Side-chain edits in a nanobody directed at a Crinkler effector domain protein

The target was the Crinkler effector protein N-terminal domain-containing protein from Gigasporaceae.

Target sequence: MTYLRYVIWIFIITLLYGNVSPAEISLRCLVLIEGHTPSPQSVTIIDISNNRRVDYLKHNIKRKWPSLQKYDPAQIKIYKMMEGITLKKLIILYNNNTQRGTEMSPIDSIAAYFPDSPSDNCENCIDIAVYVRKESNKDEL

Starting nanobody, numbered sequentially along the chain: QVQLQESGGGLVQAGGSLRLSCAASGSISDDSMDTWYRQAPGKQREWVATMVGDDLKLYASSVEGRFTLSRDNAKNTVYLQMNSLKPEDTAVYYCNLLNNFKQYWGQGTQVTVSS

This is the structural model for those sequences.
């Protein structure tokens, strides 16, 4: 009885944790800083576990892009791009003040937006855009 | 693997013209980003111009109207036509290629504009 309950309990735990596996994903990222023209340094690939929250993704991006350290988190917004948005198209949209994507909430799991790695059918597609405002307008309230 | 070779630098009088070339060996994507930077002695590296694919061209305000990007796809070569050159355009010019999310740098080519 005791050994059987223990074995069943271990088996149930294994099934629960074995069925919920994080995916390691790669996200093609463009950083768009207000008042700056995008450069090759604005483009990076972020390797991350999708069971992390979006705020952890933001910190990961800031580590790869040290110039972002000077900006408050409220100045940095991360957007999941619509399918088929290439690097070129995104730069054109940015220059025209046009946003094409869904803002990723910092408290959400990355898996809510990327349950697996994005398709690599588009060699130059961008998966996430990081918009950085140069000035903080948080003092209005 | 991509290799870049820059050429076309030299000495020119103010008001003159030069054409820089950035030739790439290897397979280049349609959405590659070709960027020219320049660096004068004792100064920070400065962005000059960027070409994305065949037709999206972006210029720094200091060179807009004087510098023109073009591409020869048969040669995998991007050109920077520099007209109405000024002494302040004197620098080492570097080509950067972003291709399939990897960066490649040229060796740099010296441009010197005398008054």
């Amino acid at each position: 009885m005791t050994y059987l309950r223990y074995v069943i309990w271990i088996f149930i735990i294994t099934l629960l944790y074995g069925n919920v596996s994080p995916a390691e994903i790669s996200l093609r990222c463009l950083v768009l800083i207000e008042g700056h023209t995008p450069s090759p340094q604005s483009v990076t690939i972020i390797d991350i576990s999708n069971n992390r929250r979006v705020d952890y993704l933001k910190h990961n991006i800031k580590r790869k892009w040290p110039s972002l350290q000077k900006y408050d988190p409220a100045q940095i917004k991360i957007y999941k791009m619509m399918e088929g948005i290439t690097l070129k198209k995104l730069i054109i949209l940015y220059n025209n003040n046009t946003q094409r994507g869904t803002e990723m909430s910092p408290i959400d799991s990355i898996a809510a937006y990327f349950p697996d790695s994005p398709s690599d059918n588009c060699e130059n597609c961008i998966d996430i855009a990081v918009y950085v405002r140069k000035e903080s307008n948080k003092d209005e309230l | 693997q991509v290799q870049l070779q820059e050429s076309g630098g030299g000495l020119v009088q103010a008001g003159g013209s030069l054409r820089l070339s950035c030739a790439a060996s290897g397979s280049i994507s349609d959405d590659s980003m070709d960027t020219w930077y320049r660096q004068a002695p004792g100064k920070q590296r400065e962005w000059v111009a960027t070409m994305v694919g065949d037709d999206l061209k972006l210029y720094a305000s200091s060179v807009e109207g004087r510098f023109t990007l073009s591409r020869d796809n048969a040669k995998n070569t991007v050109y920077l036509q520099m007209n109405s050159l000024k002494p302040e355009d004197t620098a080492v010019y570097y080509c950067n290629l972003l291709n399939n999310f990897k960066q490649y740098w040229g060796q740099g080519t010296q441009v010197t504009v005398s008054s």

All structures and changes in binding described here were computed, and none was measured.

1. Relative to the starting nanobody, the first parent sequence, aspartate 55 to glutamate with glutamine 103 to glutamate was predicted to bind worse. Binder Asp55 had formed a salt bridge with target Lys88, and binder Gln103 a hydrogen bond to the backbone of target Pro40. The variant could not be placed reliably, so neither the longer acid nor the added charge could be singled out.

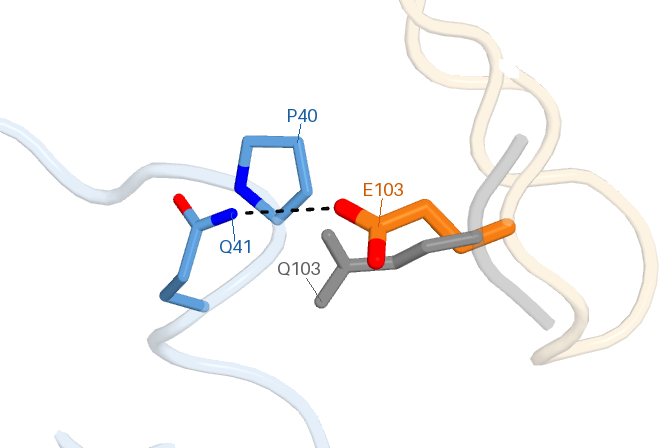
Glutamine 103 to glutamate near target Pro40 and Gln41, with the old side chain gray, the new one orange and target residues blue. Here and below, any dashes link polar atoms that lie close in one sampled model; only those that persist from model to model count as bonds in the text.

2. For valine 52 to tyrosine, the prediction was much weaker binding. The valine, in CDR2, had rested against Lys88 on a target helix. No dependable binding arrangement emerged, possibly because a large aromatic ring could not fit so close to the helix.

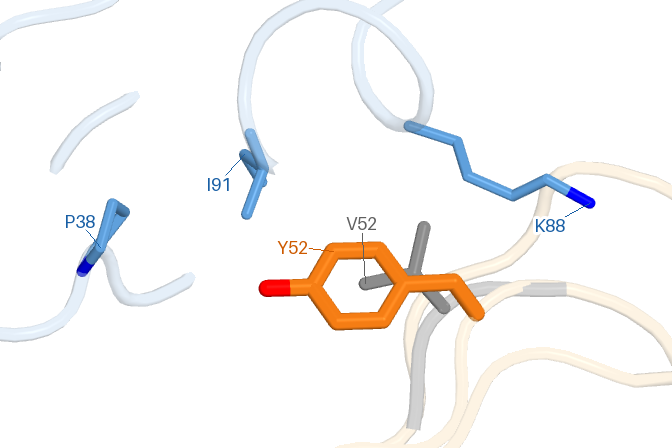
Valine 52 to tyrosine, with target Pro38, Lys88 and Ile91.

3. According to the model, leucine 56 to isoleucine with asparagine 96 to aspartate probably lowered affinity greatly. Binder Leu56 had contacted target Lys88 and Ile91, while binder Asn96 lay against target Pro40. Altered branching or a charge beside the nonpolar proline could have been responsible, but the variant's position was too uncertain to tell.

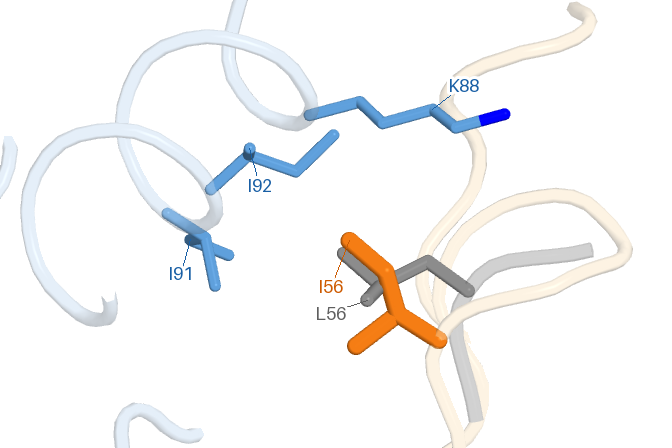
Leucine 56 to isoleucine, with target Lys88, Ile91 and Ile92.

4. Predicted binding after aspartate 31 to arginine and methionine 33 to phenylalanine was sharply reduced. In CDR1, Asp31 had hydrogen-bonded to target Thr86 and the Lys88 backbone, and Met33 had covered target Ser39 and Pro40. Both edits added bulk and one reversed a charge, so either might explain why the variant found no clear seat on the target.

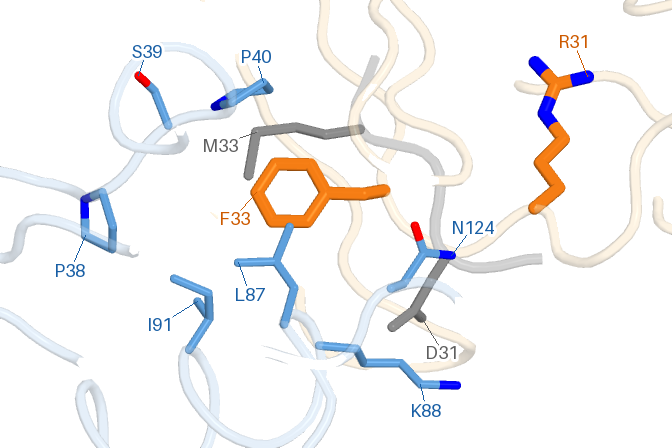
Aspartate 31 to arginine and methionine 33 to phenylalanine, with target residues including Pro40, Lys88 and Asn124.

5. Against the still unchanged parent sequence, aspartate 34 to threonine was predicted to bind better. Neither side chain at this CDR1 position made a persistent contact with the target, so the contacts did not explain the gain. An indirect effect on neighbouring binder residues Met33 and Thr35 was one possibility. The edit was carried forward.

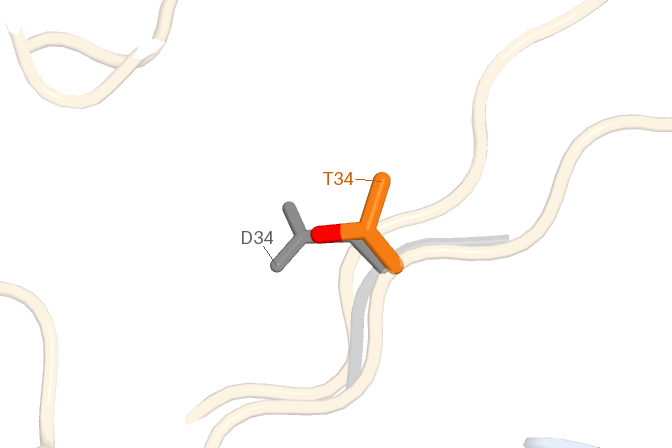
Aspartate 34 to threonine, with no target residue near enough to be drawn.

6. For methionine 33 to serine with asparagine 100 to aspartate, the computed result was far worse. Binder Met33 had leaned on target Pro40, and binder Asn100 had grazed target Glu123 and Asn124. Serine may have given up nonpolar contact, and aspartate may have been repelled by Glu123, but no trustworthy complex was available to support either reading.

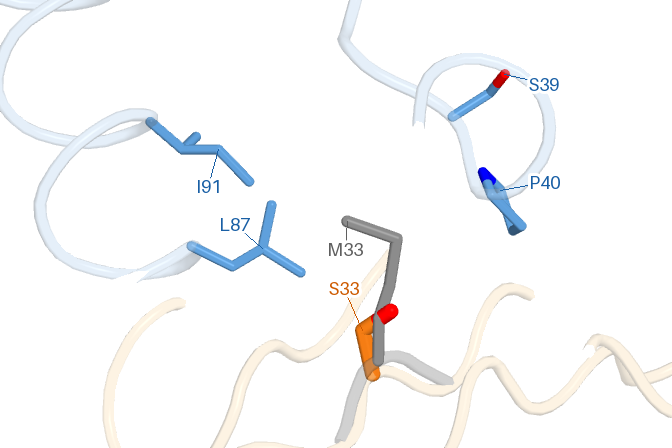
Methionine 33 to serine, overlaid on the parent's pose, with target Ser39, Pro40, Leu87 and Ile91.

7. The model suggested that aspartate 31 to glutamine left affinity about the same. In the parent sequence, the aspartate hydrogen-bonded to the backbone of target Lys88. Glutamine bonded to target Thr86 instead and stayed against target Asn124. A negative charge therefore seemed dispensable here, although the parent kept Asp31.

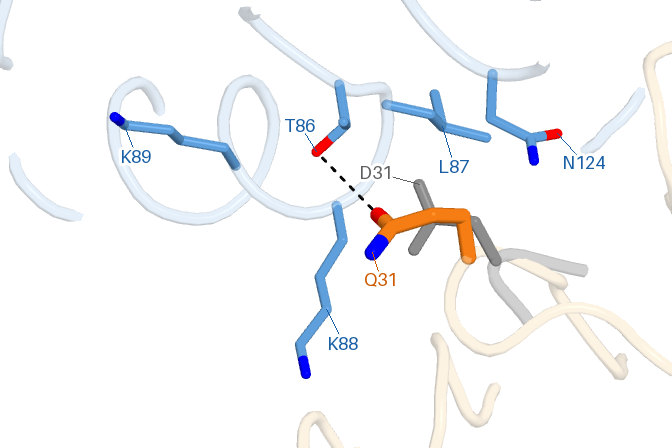
Aspartate 31 to glutamine, with target Thr86 through Lys89 and Asn124.

8. After valine 52 to alanine, modelled binding was reduced. Alanine still reached target Lys88, though with less nonpolar surface to offer. Elsewhere, binder Asp31 gained a salt bridge to target Lys88 and a backbone hydrogen bond to target Asn124, while binder Gln103 lost a hydrogen bond to target Gln41. The new polar contacts apparently did not make up for the losses, and valine was retained.

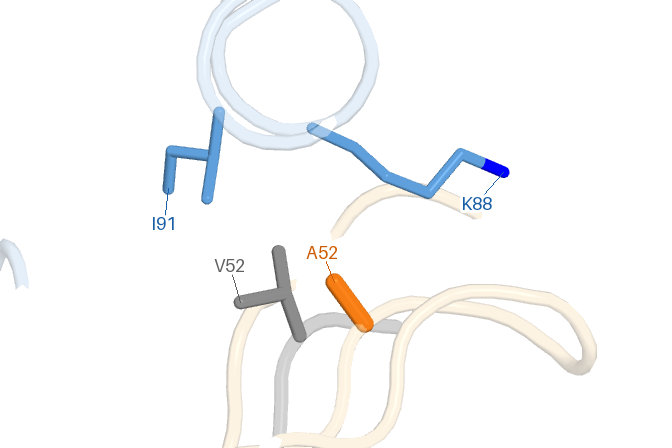
Valine 52 to alanine, with target Lys88 and Ile91.

9. Compared with the parent sequence, asparagine 100 to serine was predicted to be equivalent. The asparagine, in CDR3, had only brushed target Glu123 and Asn124, and serine made similarly faint contact with Asn124 alone. Neither neutral side chain appeared to contribute much, and the edit was not adopted.

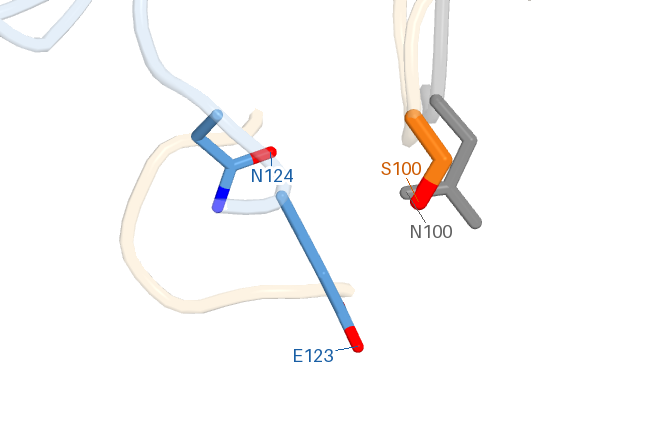
Asparagine 100 to serine, with target Glu123 and Asn124.

10. For leucine 98 to phenylalanine, the prediction was no appreciable difference. The ring kept the leucine's contacts with target Pro40 and Val43 and extended to target Leu87. Binder Asp30, Asn99 and Asn100 gained contacts with target Lys88, Asn124 and Glu123, respectively, while binder Asn96 lost touch with Pro40. The broader set of contacts brought no evident advantage, and Leu98 stayed.

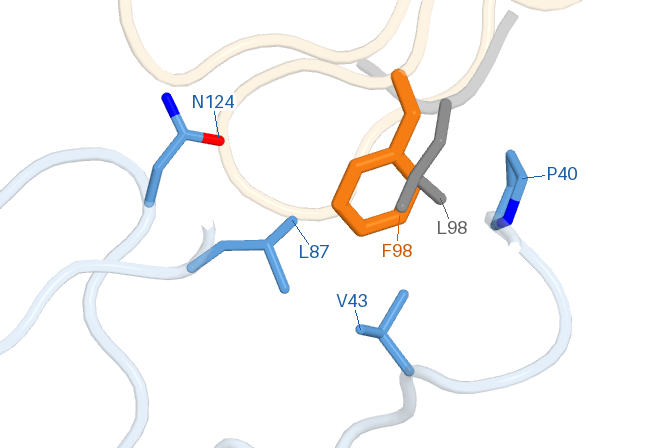
Leucine 98 to phenylalanine, with target Pro40, Val43, Leu87 and Asn124.

11. According to the model, threonine 35 to aspartate probably lowered affinity. The threonine had sat against target Pro40. Aspartate kept that contact and added target Ser39, and binder Met33 now reached target Pro38. A plausible cost was the partial removal of water from a carboxylate with no positive partner among its target contacts.

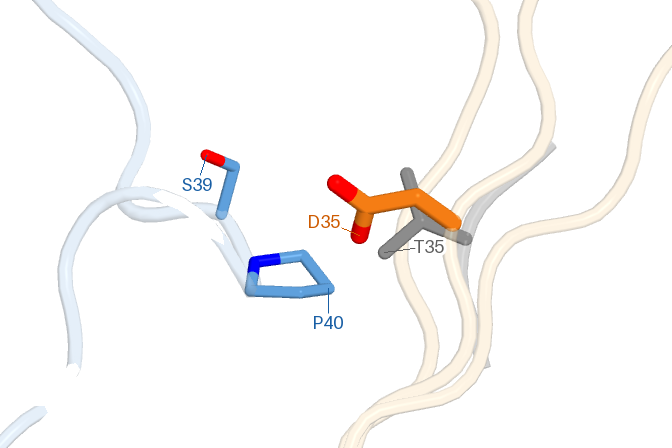
Threonine 35 to aspartate, with target Ser39 and Pro40.

12. Expected binding after leucine 98 to tryptophan was greatly reduced. Whereas leucine had fitted against target Pro40 and Val43, this variant had no well-defined position on the target. Since phenylalanine had been tolerated, the likely obstacle was the size or shape of the indole rather than aromatic character.

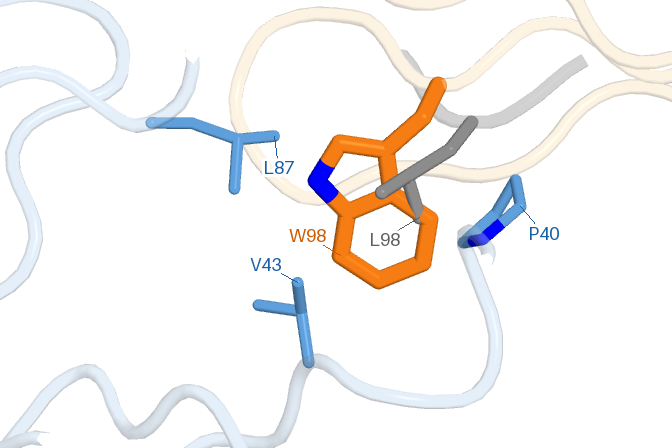
Leucine 98 to tryptophan, with target Pro40, Val43 and Leu87.

13. Set against the parent sequence, phenylalanine 101 to tryptophan was predicted to bind worse. Phe101, in CDR3, had occupied a patch formed by target strand residues Arg28, Val43 and Ile45 and loop residues Asn124 and Ile126. The tryptophan's contacts could not be established, but the result suggested a site better matched to the smaller ring.

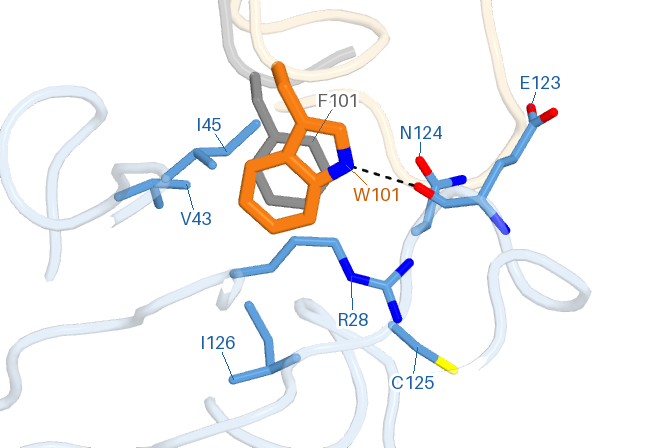
Phenylalanine 101 to tryptophan, with target Arg28, Val43, Ile45 and Glu123 through Ile126.

14. For leucine 56 to valine with asparagine 100 to lysine, the prediction was better binding. Binder Val56 kept the leucine's contact with target Ile92 but gave up Ile91. Binder Lys100 replaced a glancing contact with a salt bridge to target Glu123 and a backbone hydrogen bond to target Asn124. The charge pairing offered a plausible explanation, but neither edit was tested alone. Both joined Thr34 in the parent sequence.

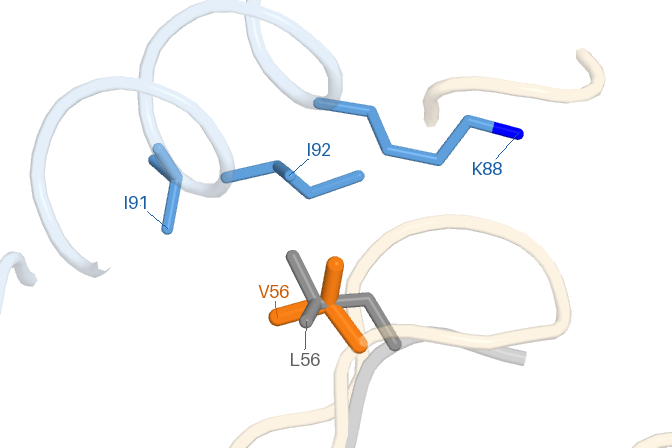
Leucine 56 to valine, with target Lys88, Ile91 and Ile92.

15. The model indicated that glutamine 103 to phenylalanine probably caused a large loss of affinity. The glutamine had hydrogen-bonded to target Gln41 and the Pro40 backbone. Phenylalanine still lay against Pro40, but its ring could form neither bond, and a new salt bridge from binder Asp30 to target Lys88 apparently did not compensate.

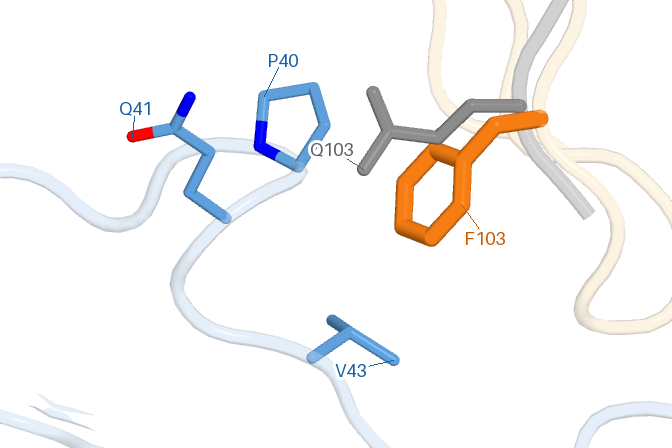
Glutamine 103 to phenylalanine, with target Pro40, Gln41 and Val43.

16. Predicted binding after leucine 58 to tyrosine was greatly improved. The leucine, in CDR2, had contacted only target Thr37. Tyrosine preserved that contact, extended over target Pro38 and hydrogen-bonded to target Asn95. Binder Met33 also shifted, gaining Pro38 and losing target Leu87. A ring tipped with a hydroxyl seemed well suited to spanning the target's loop and helix, and the edit was carried forward.

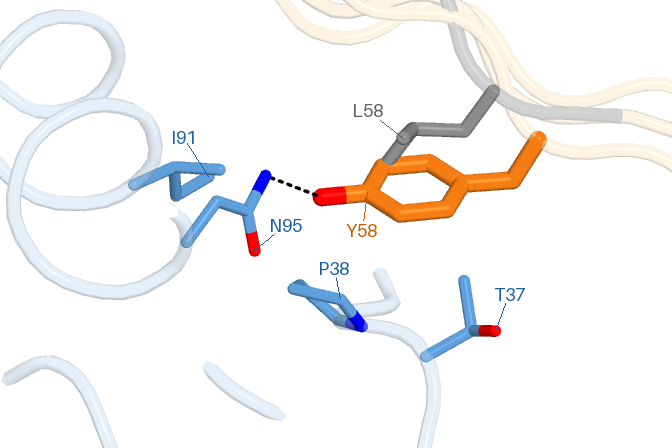
Leucine 58 to tyrosine, with target Thr37, Pro38, Ile91 and Asn95.

17. Relative to this updated parent sequence, valine 52 to alanine was predicted to bind far worse. Valine now lay against both target Lys88 and Ile91, which alanine scarcely reached. Binder Tyr58 picked up contact with Ile91, while binder Met33 lost target Pro38. As in variant 8, a methyl group appeared too small to fill the space beside the helix, and valine was kept.

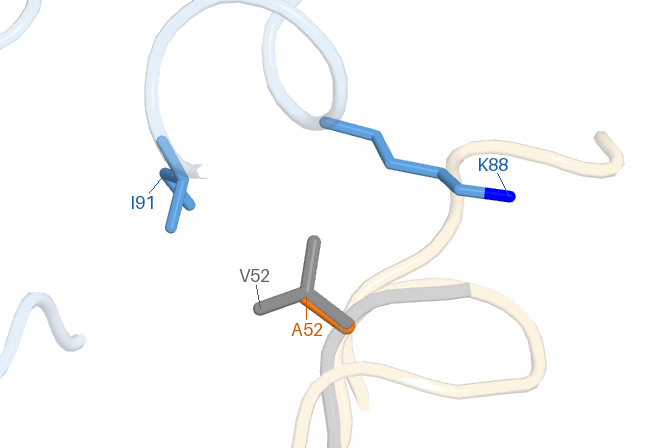
Valine 52 to alanine, beside target Lys88 and Ile91.

The best design was variant 16, which combined aspartate 34 to threonine, leucine 56 to valine, leucine 58 to tyrosine and asparagine 100 to lysine. It was predicted to bind far better than the starting nanobody, and its interface was modelled with confidence.

Final sequence: QVQLQESGGGLVQAGGSLRLSCAASGSISDDSMTTWYRQAPGKQREWVATMVGDDVKYYASSVEGRFTLSRDNAKNTVYLQMNSLKPEDTAVYYCNLLNKFKQYWGQGTQVTVSS

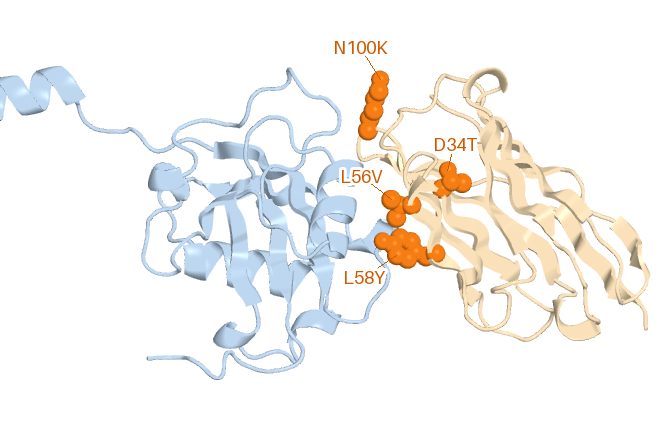
The final complex, with the target pale blue, the binder pale orange and side chains differing from the start shown as orange spheres.

Overall, the predictions favored a binder that surrounded target Pro40 and Val43 with uncharged side chains: Met33, Thr35, Asn96, leucine or phenylalanine at 98, and a polar glutamine at 103. Binder Phe101 covered the adjoining patch around target Val43 and Ile126. Along the target helix, the preferred design had a medium-sized valine at 52, Asp55 paired with target Lys88, and Val56 against target Ile92. Tyrosine at 58, bridging target Pro38 and Asn95, gave the largest predicted gain. Near target Asn124, the binder used Ser29, a hydrogen-bonding aspartate or glutamine at 31, and a lysine at 100 facing target Glu123, although the benefit of Lys100 was seen only together with Val56. Threonine was preferred to aspartate at 34 without any steady target contact.

The predictions disfavored alanine or tyrosine at binder position 52, tryptophan at 98 or 101, phenylalanine at 103 and aspartate at 35. Acids at 96, 100 and 103, arginine at 31 and replacements of Met33 also appeared in poorer variants, but only in paired edits, so the case for avoiding each was less certain.